Substitutions in a minibinder against a Paenibacillaceae helix-turn-helix protein

The most distinctive residue at this site is the target's only tyrosine, which sits in a loop beside a hydrophobic helical surface edged with charged side chains. The target is a helix-turn-helix conjugative transposon-like domain-containing protein from Paenibacillaceae, or possibly one domain of it.

Target sequence: MKERRDSLRVLVAAAQSGDQHALMEIVRRFDPLIKKVKRKMIFQEREDLEQEIVEKLIRVILAYDINVPADFTSFRKCIREFVREAVEIRCPSPEETCP

Starting binder: GPSPAGRYGGLGLLYYVFKLIAERAAESASSPAARRRRERLRRALAEVIREILEELRSPEGRRRRRELFDLDDEQLERFRRHLEAALQ

Folding the sequences together gives this model.
């Protein structure tokens, strides 16, 4: 007997075959994460942000290639570049832009 | 033997969700309002990452994340390390 919940791998395969319930279940599993981010935005930005993330997530799910390894290097670079706030003034190398 | 289930399931999708959020905020910010929104999203993502890392300190938080995202213990530890590195 399988686990009480289908794995995301199984759900992705079903969603890509047209199963709308599987697609919505994947989105539902990411909803708490999306809502965590949304709640930290000002009220006027929340609905637009949530809608865009969900729309893009659906596109990613439907195009996701389960046979290609996840690119963790790209993940780290993208998130690190974005999440690293300039808490202190960051100077690029002295020769480039930092007077 | 066991089928290579692939390590693309929940971990890959979890990666894409963070990437989608980061790309939303990395879009060209041509106005002061757009720049402020980008800064707020940047801070929001960092705070969410910190919240997830705190949740992963408890056995129940680790179990919940493994189940929600279809991760084994090795994948969960890899995810945790990547989140910590993202804050560095």
């Amino acid at each position: 007997m399988k686990e009480r919940r289908d794995s995301l791998r199984v759900l992705v395969a079903a969603a890509q075959s047209g199963d709308q319930h599987a697609l919505m279940e994947i989105v539902r599993r990411f909803d708490p994460l999306i809502k965590k981010v949304k709640r930290k935005m000002i009220f006027q930005e929340r609905e637009d942000l949530e809608q865009e993330i969900v729309e893009k997530l659906i596109r990613v799910i439907l195009a996701y290639d389960i046979n290609v390894p996840a690119d963790f290097t790209s993940f780290r670079k993208c998130i690190r570049e974005f999440v690293r706030e300039a808490v202190e003034i960051r100077c690029p190398s002295p020769e480039e832009t930092c007077p | 033997g066991p089928s290579p289930a692939g390590r693309y399931g929940g971990l890959g999708l979890l990666y894409y969700v963070f990437k989608l959020i980061a790309e939303r905020a990395a879009e060209s910010a041509s106005s002061p309002a757009a720049r402020r929104r980008r800064e707020r999203l940047r801070r929001a993502l960092a705070e969410v990452i910190r919240e997830i890392l705190e949740e992963l300190r408890s056995p129940e938080g680790r179990r919940r994340r493994r189940e929600l995202f279809d991760l084994d213990d090795e994948q969960l530890e890899r995810f945790r390390r990547h989140l910590e590195a993202a804050l560095q």

All structures and outcomes here come from a structure prediction model and its interface score, and none is experimentally confirmed.

The binder has four helices. Helix 1 lies against target F30, L33, F75 and that tyrosine, Y64. Helix 2 runs along target K36, K40 and M41, helix 3 meets target R29, and helix 4 reaches target R76 and I79. Each mutant is made from the best design so far and compared with it. Substitutions always refer to the binder.

A44E makes predicted binding much weaker. The alanine in helix 2 rests against target K40, so a glutamate might seem a natural partner, but the model can no longer place the binder reliably. Perhaps the spot is too tight for a larger, charged group. The alanine stays.

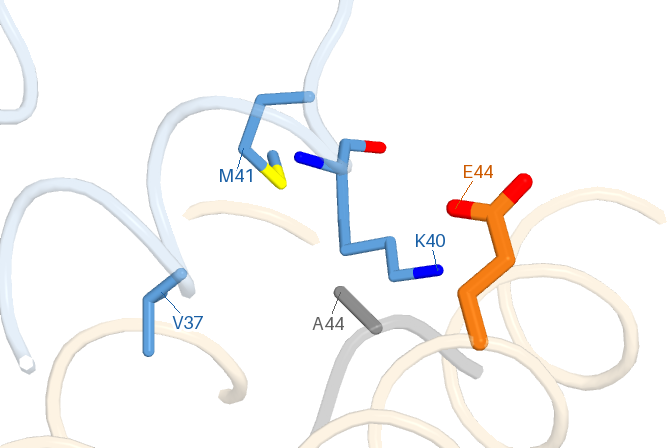
A44E with target V37, K40 and M41, with the old side chain in gray, the new one in orange and target residues in blue. Each close-up shows one of several predicted models, with close polar atoms joined by dashes; the description keeps to bonds found in a majority of the models.

R40L, V48D and A85E together are far inferior by the score and are discarded. In helix 2, R40 forms a salt bridge with target E45, and V48 nestles against target K36, V37 and K40, while A85 in helix 4 only grazes the target. The mutant has no trustworthy bound structure. Burying an aspartate in place of valine is a plausible cost, but the three effects cannot be separated.

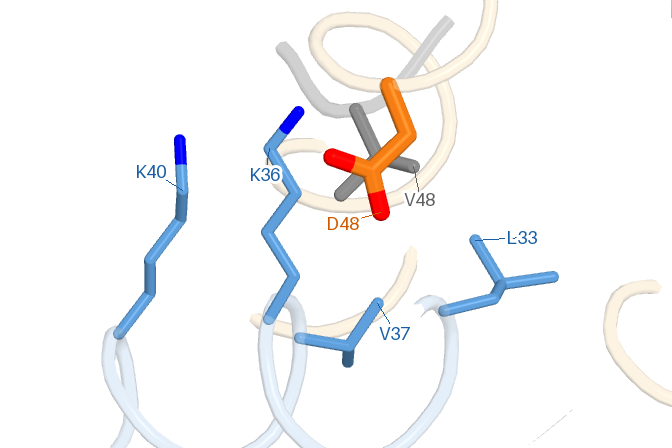
V48D with target L33, K36, V37 and K40.

R65Y, F69Y and H82F give stronger predicted binding. In helix 3, Y65 removes a positive charge from beside target K36, and Y69 keeps the contact with target F30 while adding packing against target R29 and a hydrogen bond to its backbone. In helix 4, the new phenylalanine contacts target F75, R76 and I79, where histidine meets target F72, F75 and R76. Less repulsion, an added hydrogen bond and a more hydrophobic ring could each help. All three are carried forward.

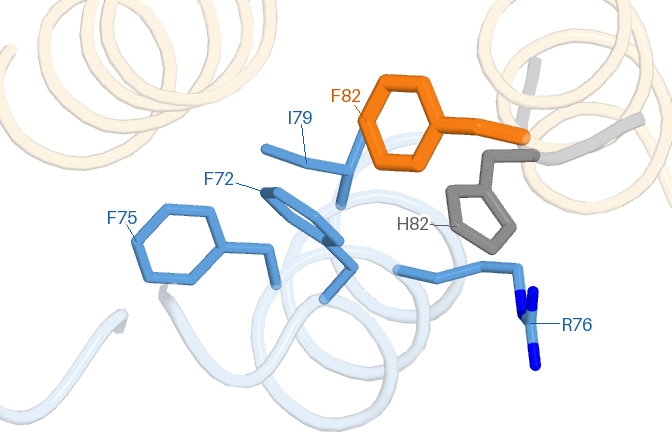
H82F with target F72, F75, R76 and I79.

With Y15R, L68K and Y69V, predicted binding is much weaker. Y15 in helix 1 lies against both target F72 and F75, whereas arginine keeps only the former. The two new helix 3 residues make no lasting contact, so the hydrogen bonds with target R29 disappear along with their packing. Damage to either patch could explain the drop, and none of the three is kept.

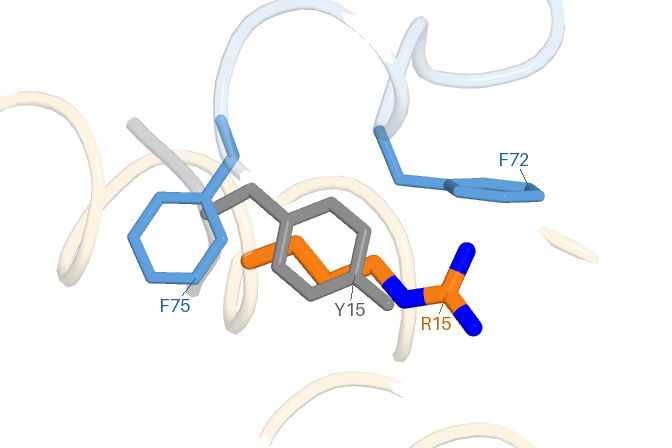
Y15R with target F72 and F75.

The pair R37H and R40V is inferior by the score and is dropped. In helix 2, H37 stays against target E45 and adds a hydrogen bond to it. V40 still touches target M41 but loses target I42 and the salt bridge to E45, which looks like the likelier cost.

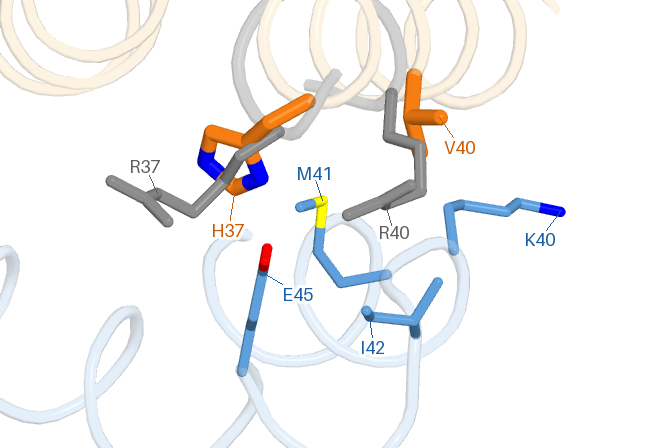
R40V and R37H with target K40, M41, I42 and E45.

A86Q leaves predicted binding about the same. The alanine in helix 4 hardly reaches the target, while glutamine leans on target I79 and hydrogen bonds to the backbone of target R80. These contacts bring no evident benefit, and alanine remains.

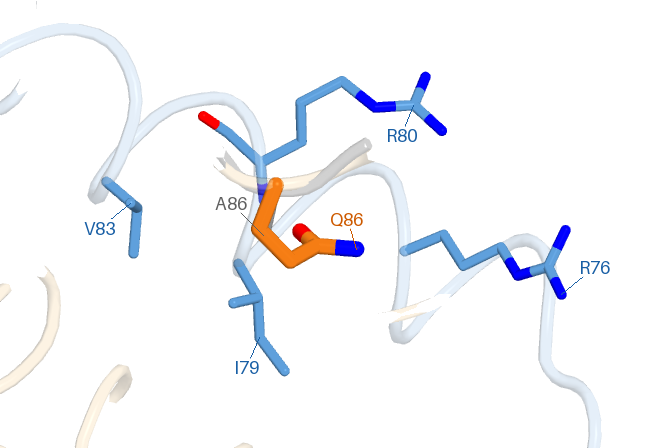
A86Q with target R76, I79, R80 and V83.

K19R with R24M is superior by the score. In helix 1, position 19 contacts target F75 with either side chain. M24 gives up a salt bridge to target E52 and a contact with target L49, and lies against target E52, I53 and K56, while binder R37 takes over the salt bridge. Methionine may suit the isoleucine and the nonpolar stems of its charged neighbours, though neither substitution is tested alone. Both join the best design so far.

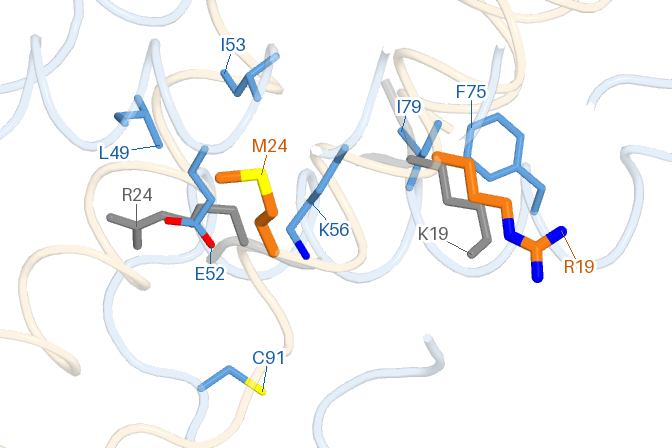
R24M and K19R with target residues including L49, E52, I53, K56 and F75.

I52T is about level by the score and is not adopted. The smaller, polar threonine in helix 2 largely lets go of target K36, and binder E51 loses its salt bridge to that lysine. Some contact with target K36 therefore seems dispensable.

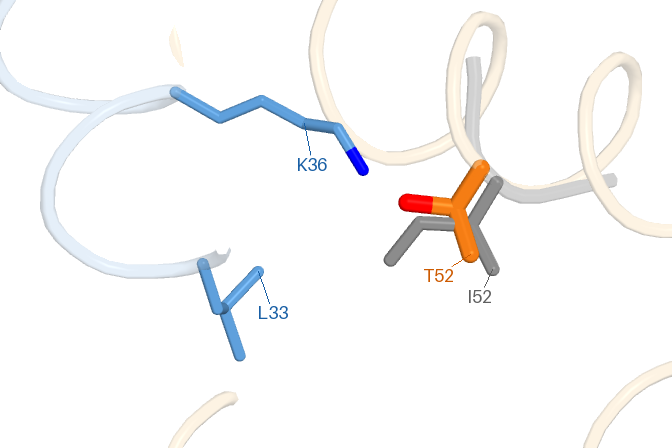
I52T with target L33 and K36.

E23A leaves predicted binding essentially unchanged. This helix 1 position only skims the target with either side chain, which may be why its charge matters little. Binder E47 gains a salt bridge to target K40 without evident benefit, and E23 stays.

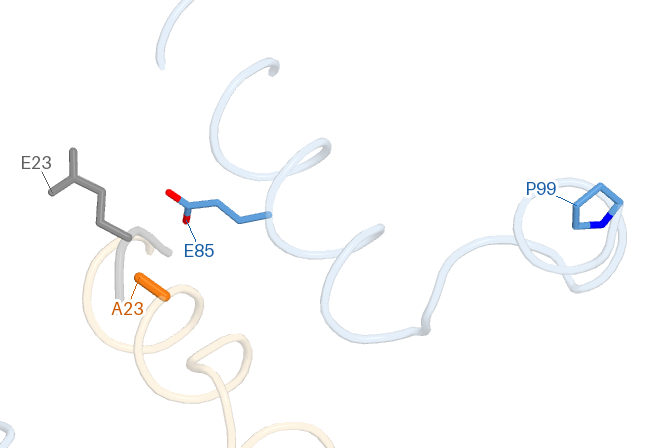
E23A with target E85 and P99.

M24S, Y69F and F82D together roughly tie with the best design so far by the score. Serine gives up most of the methionine's packing, and F69 keeps target F30 but loses the hydrogen bond to target R29. D82 forms a salt bridge with target R76, and binder F18, L20 and I21 pick up hydrophobic contacts. Gains may offset losses, or the replaced side chains may each matter only modestly. The set is not kept.

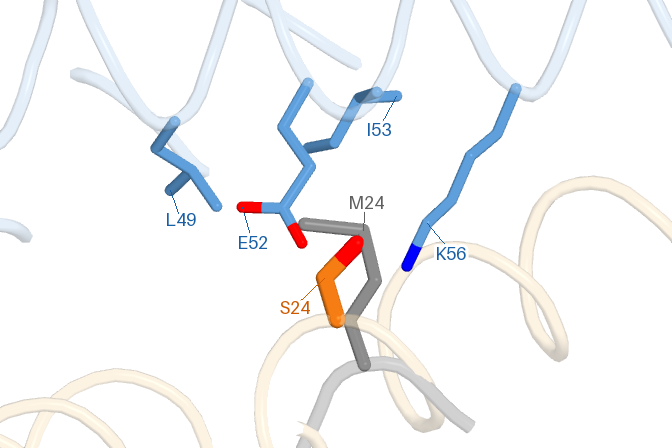
M24S with target L49, E52, I53 and K56.

Y8H plus D70S makes no appreciable difference to predicted binding. In helix 1, position 8 loses its backbone hydrogen bond to target Y64. In the loop after helix 3, S70 loses the salt bridge to target R29 but still touches target S7 and hydrogen bonds to the backbone of target L8, suggesting that a neutral polar group suffices. Neither is carried forward.

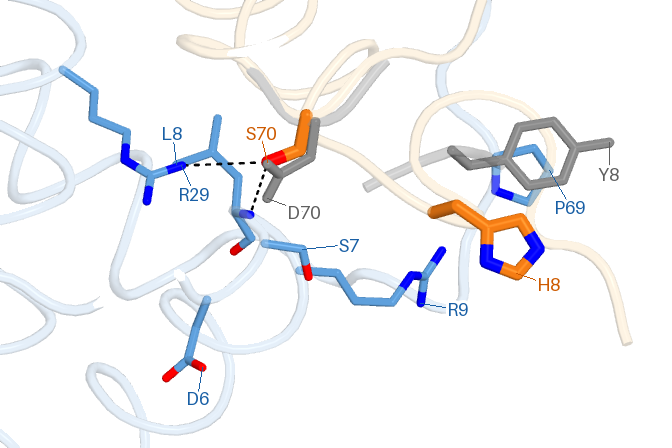
D70S and Y8H with target residues including S7, L8, R9 and R29.

A44M is inferior by the score and is rejected. Methionine extends the contact from target K40 to target V37 and M41, but binder R37 and R40 lose their packing against target E45 and M41, respectively. Taken with A44E, this suggests that a long side chain here, charged or not, disturbs how helix 2 sits.

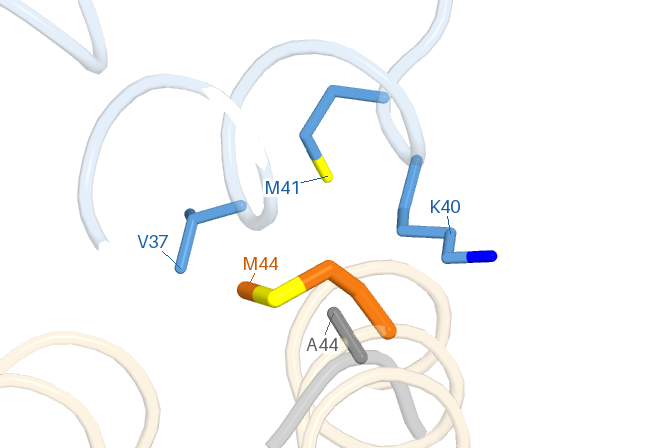
A44M with target V37, K40 and M41.

G12W has little effect on predicted binding. The glycine in helix 1 just brushes target Y64, whereas tryptophan lies against target F72 and F75. Binder I21 gains contact with target I53, and binder E27 loses its salt bridge to target K56. The contacts do not clearly explain why the added aromatic packing earns nothing, and glycine stays.

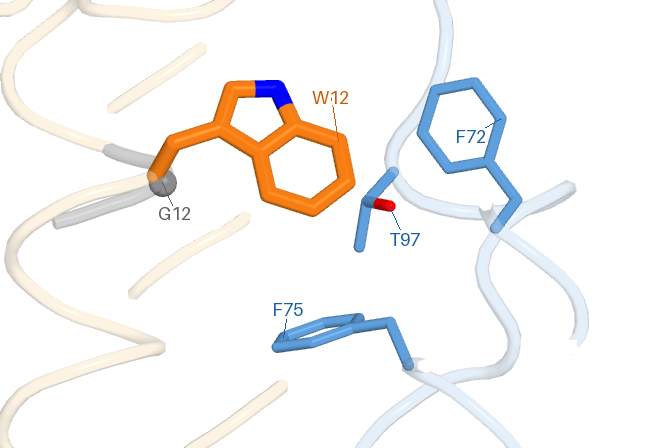
G12W with target F72, F75 and T97, with the old binder laid onto the new pose.

For R40F, L41S and Q88E, predicted binding is weaker. F40 still covers target M41 and I42 but cannot form a salt bridge with target E45, and binder R37 switches its own bridge from target E52 to E45. S41 loses the hydrophobic contact with target L49, while the terminal residue 88 stays peripheral. The helix 2 changes are the likelier causes, and all three are dropped.

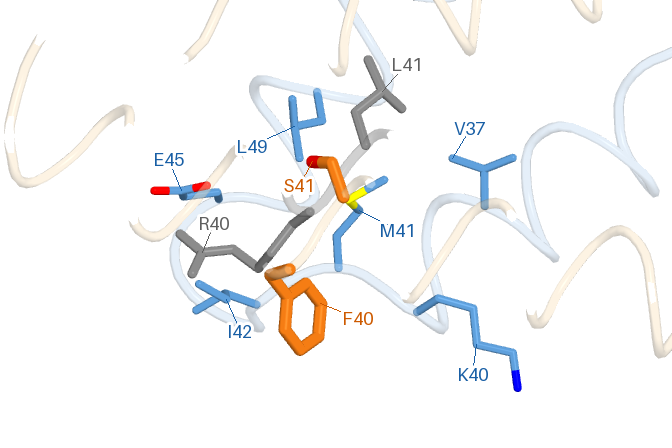
R40F and L41S with target V37, K40, M41, I42, E45 and L49.

R37H with D70Q comes out about even by the score and is not retained. H37 hydrogen bonds to target E45 but loses the salt bridge to target E52. Q70 loses the bridge to target R29 and hydrogen bonds to the backbones of target D6 and L8. Since histidine is tolerated here, R40V looks more responsible for the earlier loss with R37H.

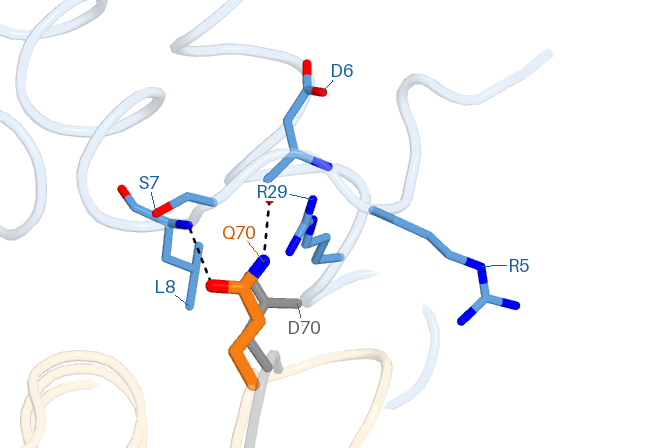
D70Q with target R5, D6, S7, L8 and R29.

With A5D and E27Y, predicted binding holds roughly steady. Near the start of helix 1, alanine makes no lasting contact and aspartate scarcely reaches target R9. In the loop after that helix, Y27 loses the salt bridge to target K56 but also removes a negative charge from beside target E52, so the effects may cancel. Neither substitution is kept.

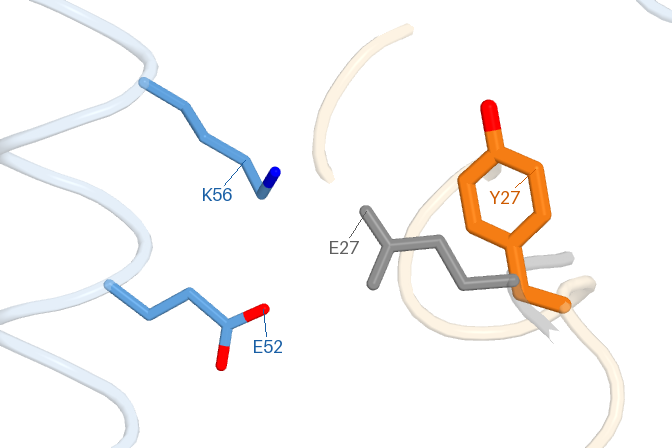
E27Y with target E52 and K56.

G9V makes predicted binding stronger. The glycine in helix 1 offers only a backbone hydrogen bond to target Y64, whereas valine tucks its side chain among target L8, R9, Y64 and I66. Binder A5 also settles against target V68 and P69, and binder Y69 against target R29. Valine probably fills a largely hydrophobic hollow that glycine leaves empty, and it is kept.

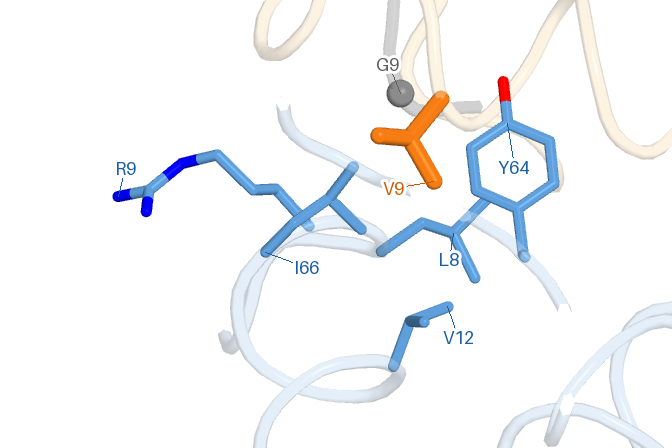
G9V with target L8, R9, V12, Y64 and I66.

The best design overall carries G9V, K19R, R24M, R65Y, F69Y and H82F. It is far superior to the start by the score, and its interface is predicted with confidence.

Final binder: GPSPAGRYVGLGLLYYVFRLIAEMAAESASSPAARRRRERLRRALAEVIREILEELRSPEGRRRYRELYDLDDEQLERFRRFLEAALQ

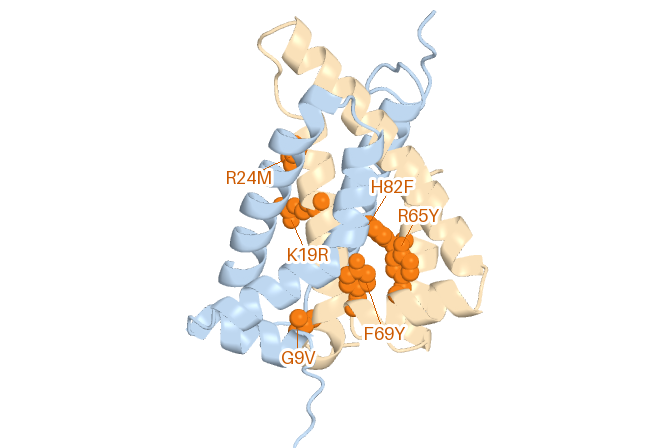
The whole final complex, with the target in pale blue, the binder in pale orange and the side chains that differ from the start as orange spheres.

Against this target, the predictions favor a hydrophobic face on helix 1, with binder L13, L14, Y16, V17, F18, L20 and I21 covering target F30, L33, I53, V60 and Y64. Valine at binder position 9, beside target Y64, is the only gain traced to a single substitution. Binder R19, M24, Y65, Y69 and F82 are favored in groups, though M24, Y69 and F82 can be replaced together without evident cost. Aromatic rings at binder 15 and 69 and leucine at 68 seem worth keeping, since losing them together is very costly by the score.

On helix 2, the predictions favor arginine at 40 facing target E45, leucine at 41 against target L49, a small alanine at 44 and nonpolar valine at 48. They disfavor long side chains at 44 and, less certainly, a hydrophobic residue at 40 or polar ones at 41 and 48. Binder position 70 accepts the neutral polar side chains tried, and the extra contacts made at 12 and 86 bring no predicted gain.